# Reading the interface of a minibinder against a DUF1579 protein

The target was a DUF1579 domain-containing protein from unclassified Betaproteobacteria, possibly a single domain of it.

Target sequence: MKIQQRIEHEWLQQLVGTWSIESECSMKPDDAPEKFKGIESVISIGDFWIQGEGHGEMPGCDTMADMVITLGYDPGKQCFVGTWIGSMMPHLWVYQGSLDADNNILSLHSEGPSCQDENKLTKYTDIIEIKNNNHRTLTSLMQDEDGKWHTLVTTSYRRIQQPCLVAI

Starting minibinder, 74 residues: PILTEAERKARRAELRRKLRELAKRAPGMTSAEIKAELKKLQEEDPEAWAEIYSKPGFPADPWVILELLAKSAQ

Modelled complex:
């Protein structure tokens, strides 16, 4: 039985399911991109929250990464909230975000150490765009020392059908 | 052995210095050469590597990190 839900909580439930992950990167701009793959399983928590658990390849690294994202919407703060952690570092990333419902874009803002200078905090933005029920993207950006935004990676998520087919 | 935070910071600084040197050379290198150098640096200090290349969402594209490091070396 639902107590009370906002449209923002319902929007997050679109993320629920099992997803294949694919990201692309190039060592140089003119080279053919290399693909990196993973999986993310997303569950609903009380219809207010989602929690995604990911496992995937890392560019330039032989080991797999494990990641957890938690997202919700806090009506008192009137913003989306959440966290991100990864097996590769002991830093808790804290999100605050906003939804452009007309375009199905959720923007998640955070702050953390700059890759350019770990003694400086810089701004990061993760953008979730729902393309359709079976396809979404995540674009991760970092603000440089001059205030210019750089896309660090774009990742495609495609909903996975059940791996074990029923006898048909 | 367990490293102090100061020792870990020093190791990250050294890796960042080496990556900046690579970033300056990268325009004249092939992709295979760049990958070999990145793999060597990752193997030398996997902990420092992970902390530099990690961010929310998914690990960053190594080429973009090299470009950012080359820019900050100015």

The site combined strand residues, including W93, Y124 and L152, with loops carrying M27, P59 and C115 to E118. The four-helix binder laid its central loop, positions 54 to 62, across those strands, while its helices reached mainly for the surrounding loops.

All structures were predicted, and every statement about binding rests on calculations from them, not on measurement. Each round tested substitutions in the binder against the parent, the best design up to that point.

## The central loop and its flanking helices

Round 1 changed F to P at position 58, and the design ranked higher. The phenylalanine had rested on target I21 and M67, whereas proline lay against L138 and T155. Nearby, binder P56 exchanged target W84 for Y124. Proline's compact, rigid ring may have set the loop in a shape better suited to the strands. This design became the parent.

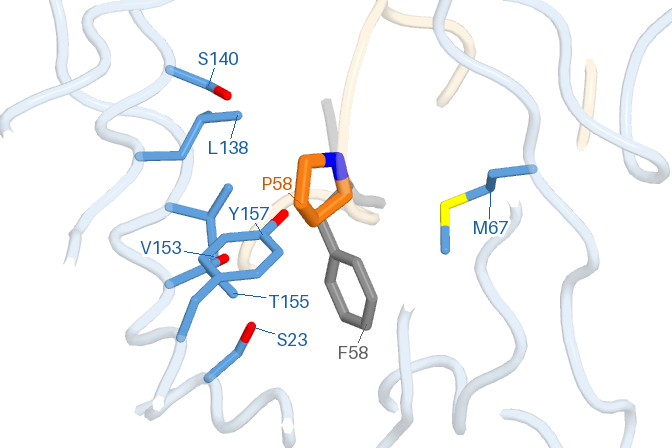
F to P at position 58 near target M67, L138 and T155, with the old side chain gray, the new one orange and target residues blue. These views use one predicted model apiece and draw its polar contacts as dashes; only those that persist from model to model count as bonds in the text.

Round 2 combined K to R at position 55, P to M at 59 and D to Q at 61, and was strongly disfavored by the calculation. R55 left target Y124, L152 and S140 for M89, W93, Y95 and a salt bridge with D126. M59 spread onto target E57 and V153, while Q61 lacked the aspartate's backbone hydrogen bond with L152. The new contacts apparently did not compensate for rearranging the loop, and the parent was kept.

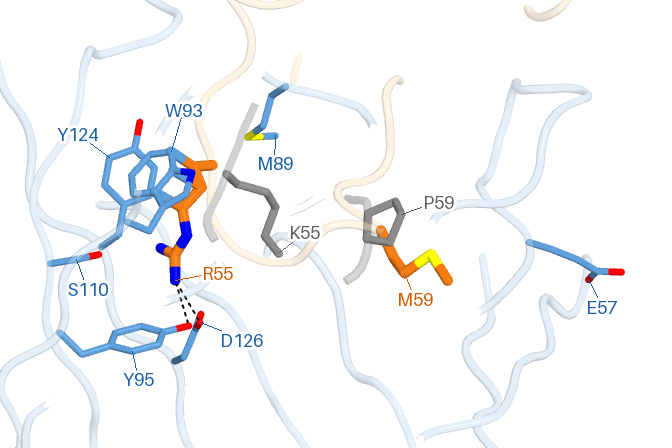
K to R at position 55 and P to M at 59, with target E57, W93, Y95, Y124 and D126.

Round 3 tried K to R at position 35, in helix 2, with P to D at 59. The variant ranked far lower and could not be placed reliably on the target. K35 had formed a salt bridge with target E34, and binder P59 had nestled against target M58 and P59. Arginine preserves the positive charge, so an aspartate at a nonpolar contact is the likelier culprit, though neither was tested alone.

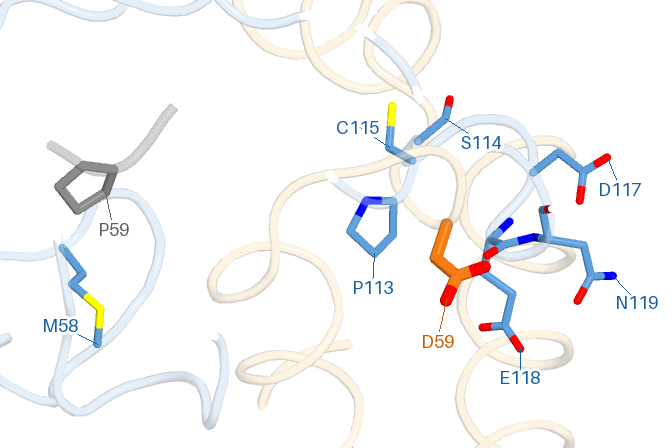
P to D at position 59, laid onto the parent's pose, with target M58, C115 and E118.

Round 4 paired Y to F at position 53 with D to Q at 61, a combination predicted to be beneficial. Neither ring at 53, in helix 3, touched the target consistently. Q61 retained hydrogen bonds to the backbones of target S26 and L152, and leaned on V153 instead of C25. A neutral side chain may suit these nonpolar neighbors, but the credit belongs to the pair. Both substitutions were carried forward.

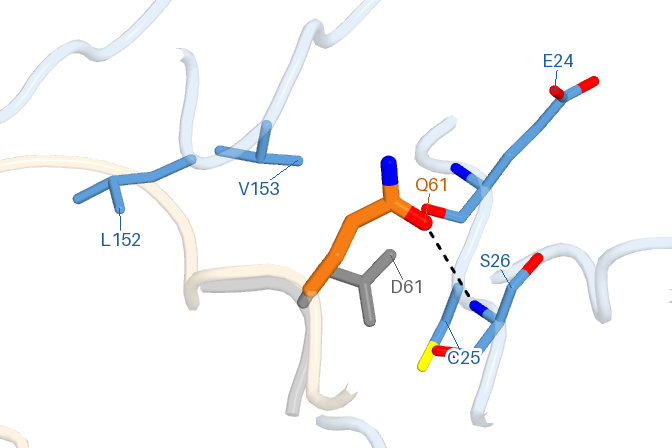
D to Q at position 61, with target C25, S26, L152 and V153.

## Helices 1 and 4 and the loop's nonpolar contacts

In round 5, K to T at position 9, R to L at 20 and P to L at 62 were together expected to reduce affinity sharply. No dependable complex emerged. K9 had only grazed the target, but R20 had hydrogen-bonded to the backbone of target Q116, which a leucine side chain cannot do. P62 had fitted against target C25 and M27 just ahead of helix 4.

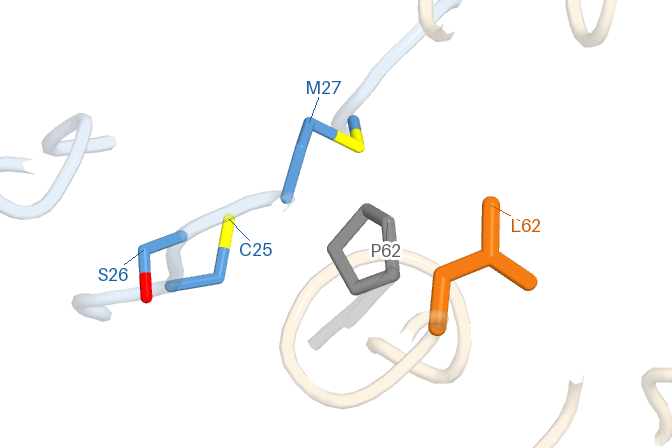
P to L at position 62, with target C25, S26 and M27.

Round 6 introduced R to L at position 12, P to G at 56 and E to I at 67. This design also ranked far lower, with its binding mode unresolved. R12 had paired with target E118, and P56 had sat among target W93, Y95 and Y124, whereas E67 was peripheral. Losing a charge pair and a ring that lay against aromatic residues could both have mattered.

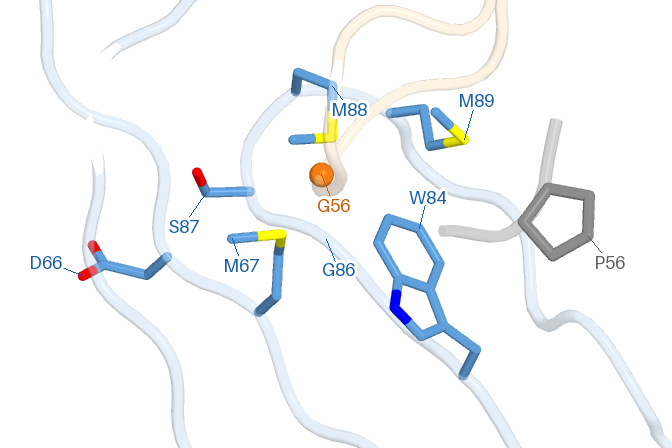
P to G at position 56, superimposed on the parent's pose, with target M67, W84 and M88.

The substitutions of round 7, P to E at position 56, P to A at 62 and L to Y at 68, were predicted to be highly deleterious. The model gave no trustworthy placement. Glutamate brought charge to a position that had faced aromatic rings, and alanine offered less surface than proline. Tyrosine may also have been too large where L68 had met target Q116, M142 and H150.

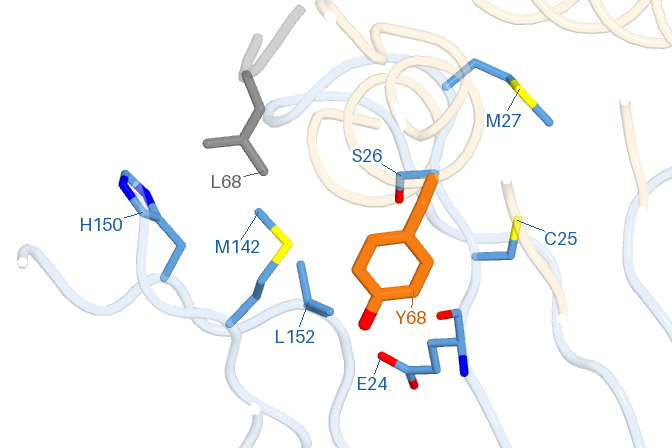
L to Y at position 68, overlaid on the parent's pose, with target M142, H150 and L152.

Round 8 made K to R at position 9, R to N at 12 and L to N at 69, and the calculation heavily disfavored the result. Its position on the target was again uncertain. K9 and L69 had made only marginal contact, leaving the removal of R12's salt bridge to target E118 as the most visible cost, although effects on the binder's fold were possible too.

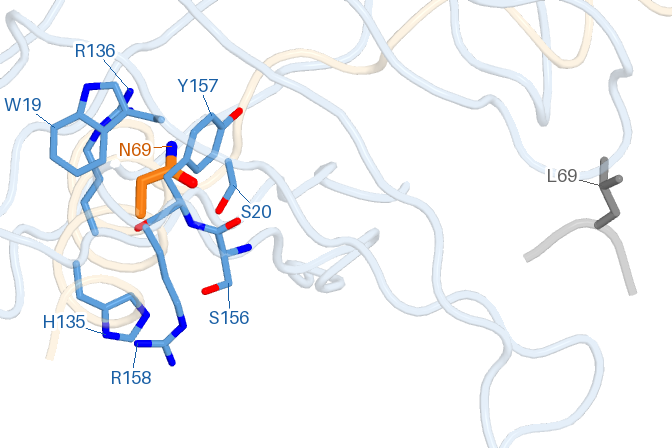
L to N at position 69, laid onto the parent's pose, with target W19, H135 and Y157.

Round 9 brought S to E at position 31, P to L at 59 and A to Y at 60. The design ranked much lower and had no convincing pose. S31 had hydrogen-bonded to target D31, which glutamate would tend to repel. The other substitutions enlarged compact residues that had lain on target P59 and L152. None of the substitutions from rounds 5 to 9 was retained.

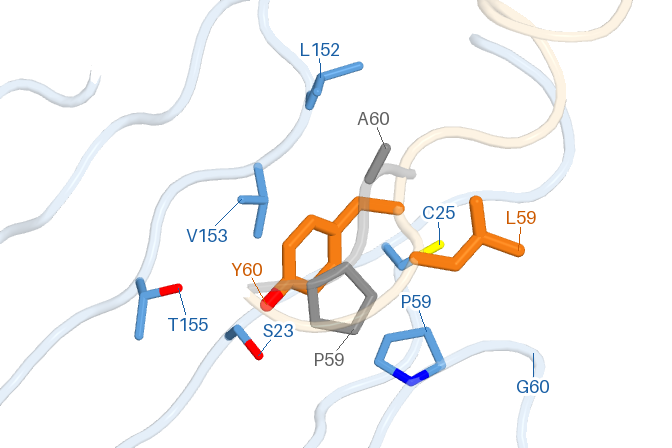
A to Y at position 60 and P to L at 59, with target P59, L152 and V153.

## Positive charges and neighboring positions

Round 10 tested K to R at position 55 alone, and it ranked lower. Arginine still lay along target Y124 and L152 but did not reproduce lysine's hydrogen bond to S140. That loss may explain the decline: equal charge does not guarantee equal hydrogen-bond geometry. The parent kept its lysine.

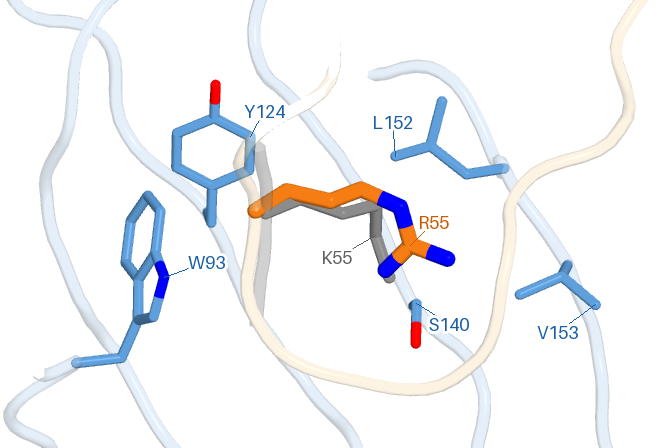
K to R at position 55, with target Y124, S140 and L152.

In round 11, R to I at position 16 was predicted to be strongly deleterious. This helix 1 arginine had supplied a salt bridge to target E118 and a hydrogen bond to the C115 backbone. Isoleucine merely touched E118, and binder R12 lost its own salt bridge as well. The single substitution suggests that this acidic target loop needs a charged hydrogen-bond donor opposite it, so R16 stayed.

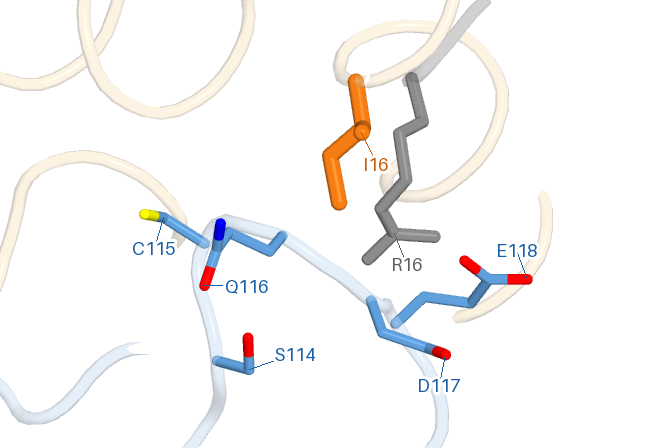
R to I at position 16, with target C115, Q116 and E118.

Round 12 joined M to W at position 29, K to F at 35 and P to M at 58, and ranked far below the parent. W29 preserved a backbone hydrogen bond to target K28. F35 still touched target M27 but could not pair with E34, and M58 of the binder kept target T155 while losing L138. Either loss might have contributed, and the set was dropped.

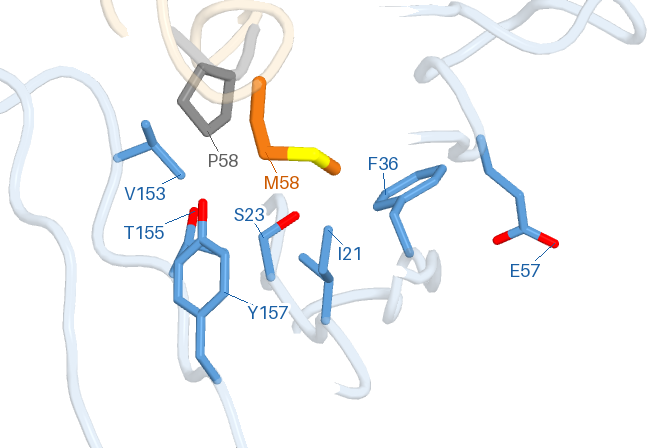
P to M at position 58, with target I21, V153 and T155.

Round 13, with R to S at position 16, L to M at 38 and A to F at 60, was expected to reduce affinity greatly and was also set aside. Serine made no lasting target contact, and position 38 remained marginal. F60 added target V153 to alanine's contact with L152. Round 11 makes the missing arginine a plausible cause, leaving the effect of F60 unclear.

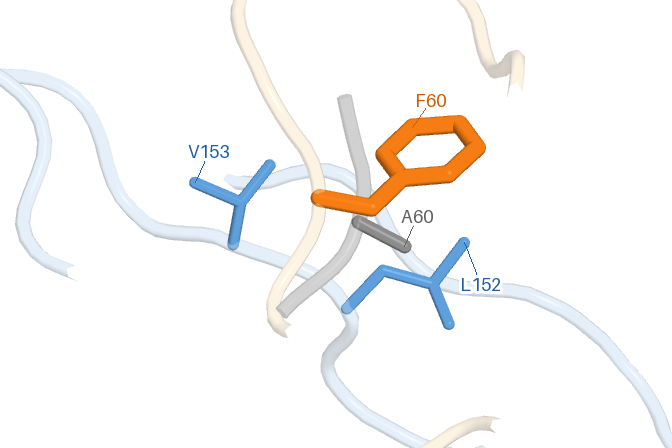
A to F at position 60, with target L152 and V153.

## The loop and helix 4 against the strands and rim

Round 14 changed K to E at position 9 and G to M at 57. The calculation strongly disfavored the pair and found no reliable complex, so the parent stood. K9 had lightly brushed target E118, and G57 had skimmed target W84, Y95 and D126. Such slight contacts explain little, although charge repulsion at 9 or crowding at 57 is conceivable.

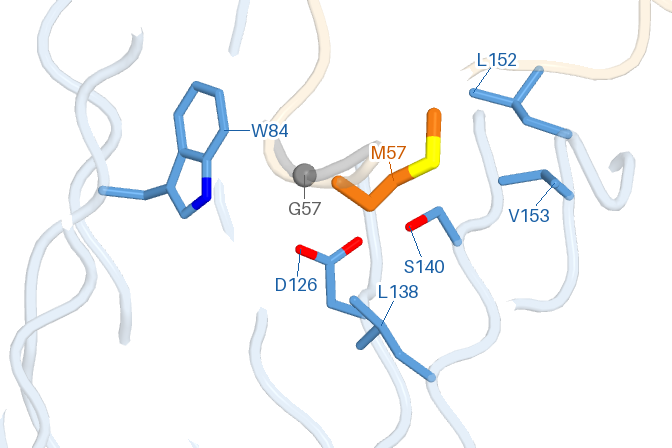
G to M at position 57, with target W84, D126 and L138.

In round 15, I to V at position 65 was predicted to be neutral. The shorter side chain in helix 4 nearly lost contact with target C115, suggesting that close packing there contributed little. The parent remained unchanged.

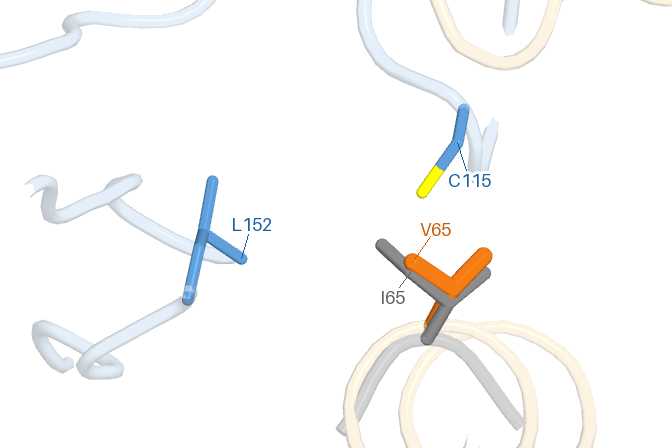
I to V at position 65, with target C115 and L152.

Round 16 combined S to A at position 54, K to R at 55 and Q to Y at 61, and was expected to enhance affinity. A54 settled against target H91, which serine had only brushed. R55 again kept target Y124 and L152 without the S140 hydrogen bond. Y61 gave up glutamine's bonds to the target backbone but lay against C25, S26, M27, E34, F36 and P59, and hydrogen-bonded to E34.

A broad ring with a polar tip plausibly suited that mixed surface. Since R55 alone had ranked lower, the gain probably involved A54, Y61 or both. All three were kept.

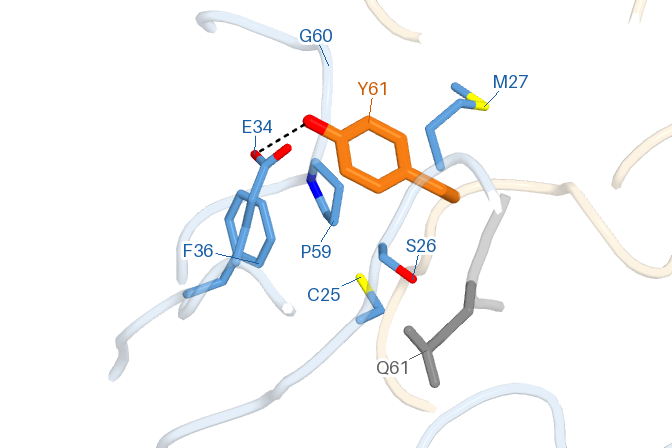
Q to Y at position 61, with target C25, M27, E34, F36 and P59.

## What the target wants

The round 16 design was the best overall. It ranked far higher than the start and had a confidently predicted interface, carrying F53, A54, R55, P58 and Y61.

Final minibinder: PILTEAERKARRAELRRKLRELAKRAPGMTSAEIKAELKKLQEEDPEAWAEIFARPGPPAYPWVILELLAKSAQ

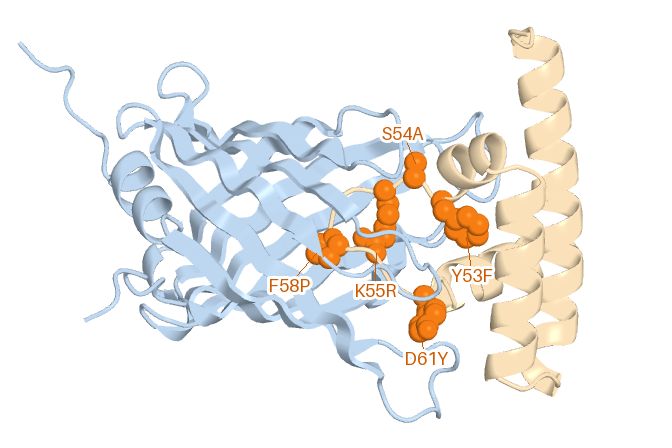
The final complex, with the target pale blue, the binder pale orange and side chains differing from the start as orange spheres.

The predictions favor arginine at binder position 16, facing target E118 and the C115 backbone, and proline over phenylalanine at 58, against target L138 and T155. Both preferences rest on single substitutions. Tyrosine at 61, near target E34 and F36, was favored as part of a set with alanine at 54. At 55, lysine was preferred to arginine in isolation, while 65 accepted either isoleucine or valine.

Evidence from combined substitutions more tentatively favors keeping the binder's polar contacts through R12, R20, S31 and K35, and its nonpolar contacts through P56, P59, P62 and L68. The calculations argue against trading the salt bridges for hydrophobic contact, placing acids against nonpolar or acidic target patches, and enlarging the compact loop residues at 57 to 60.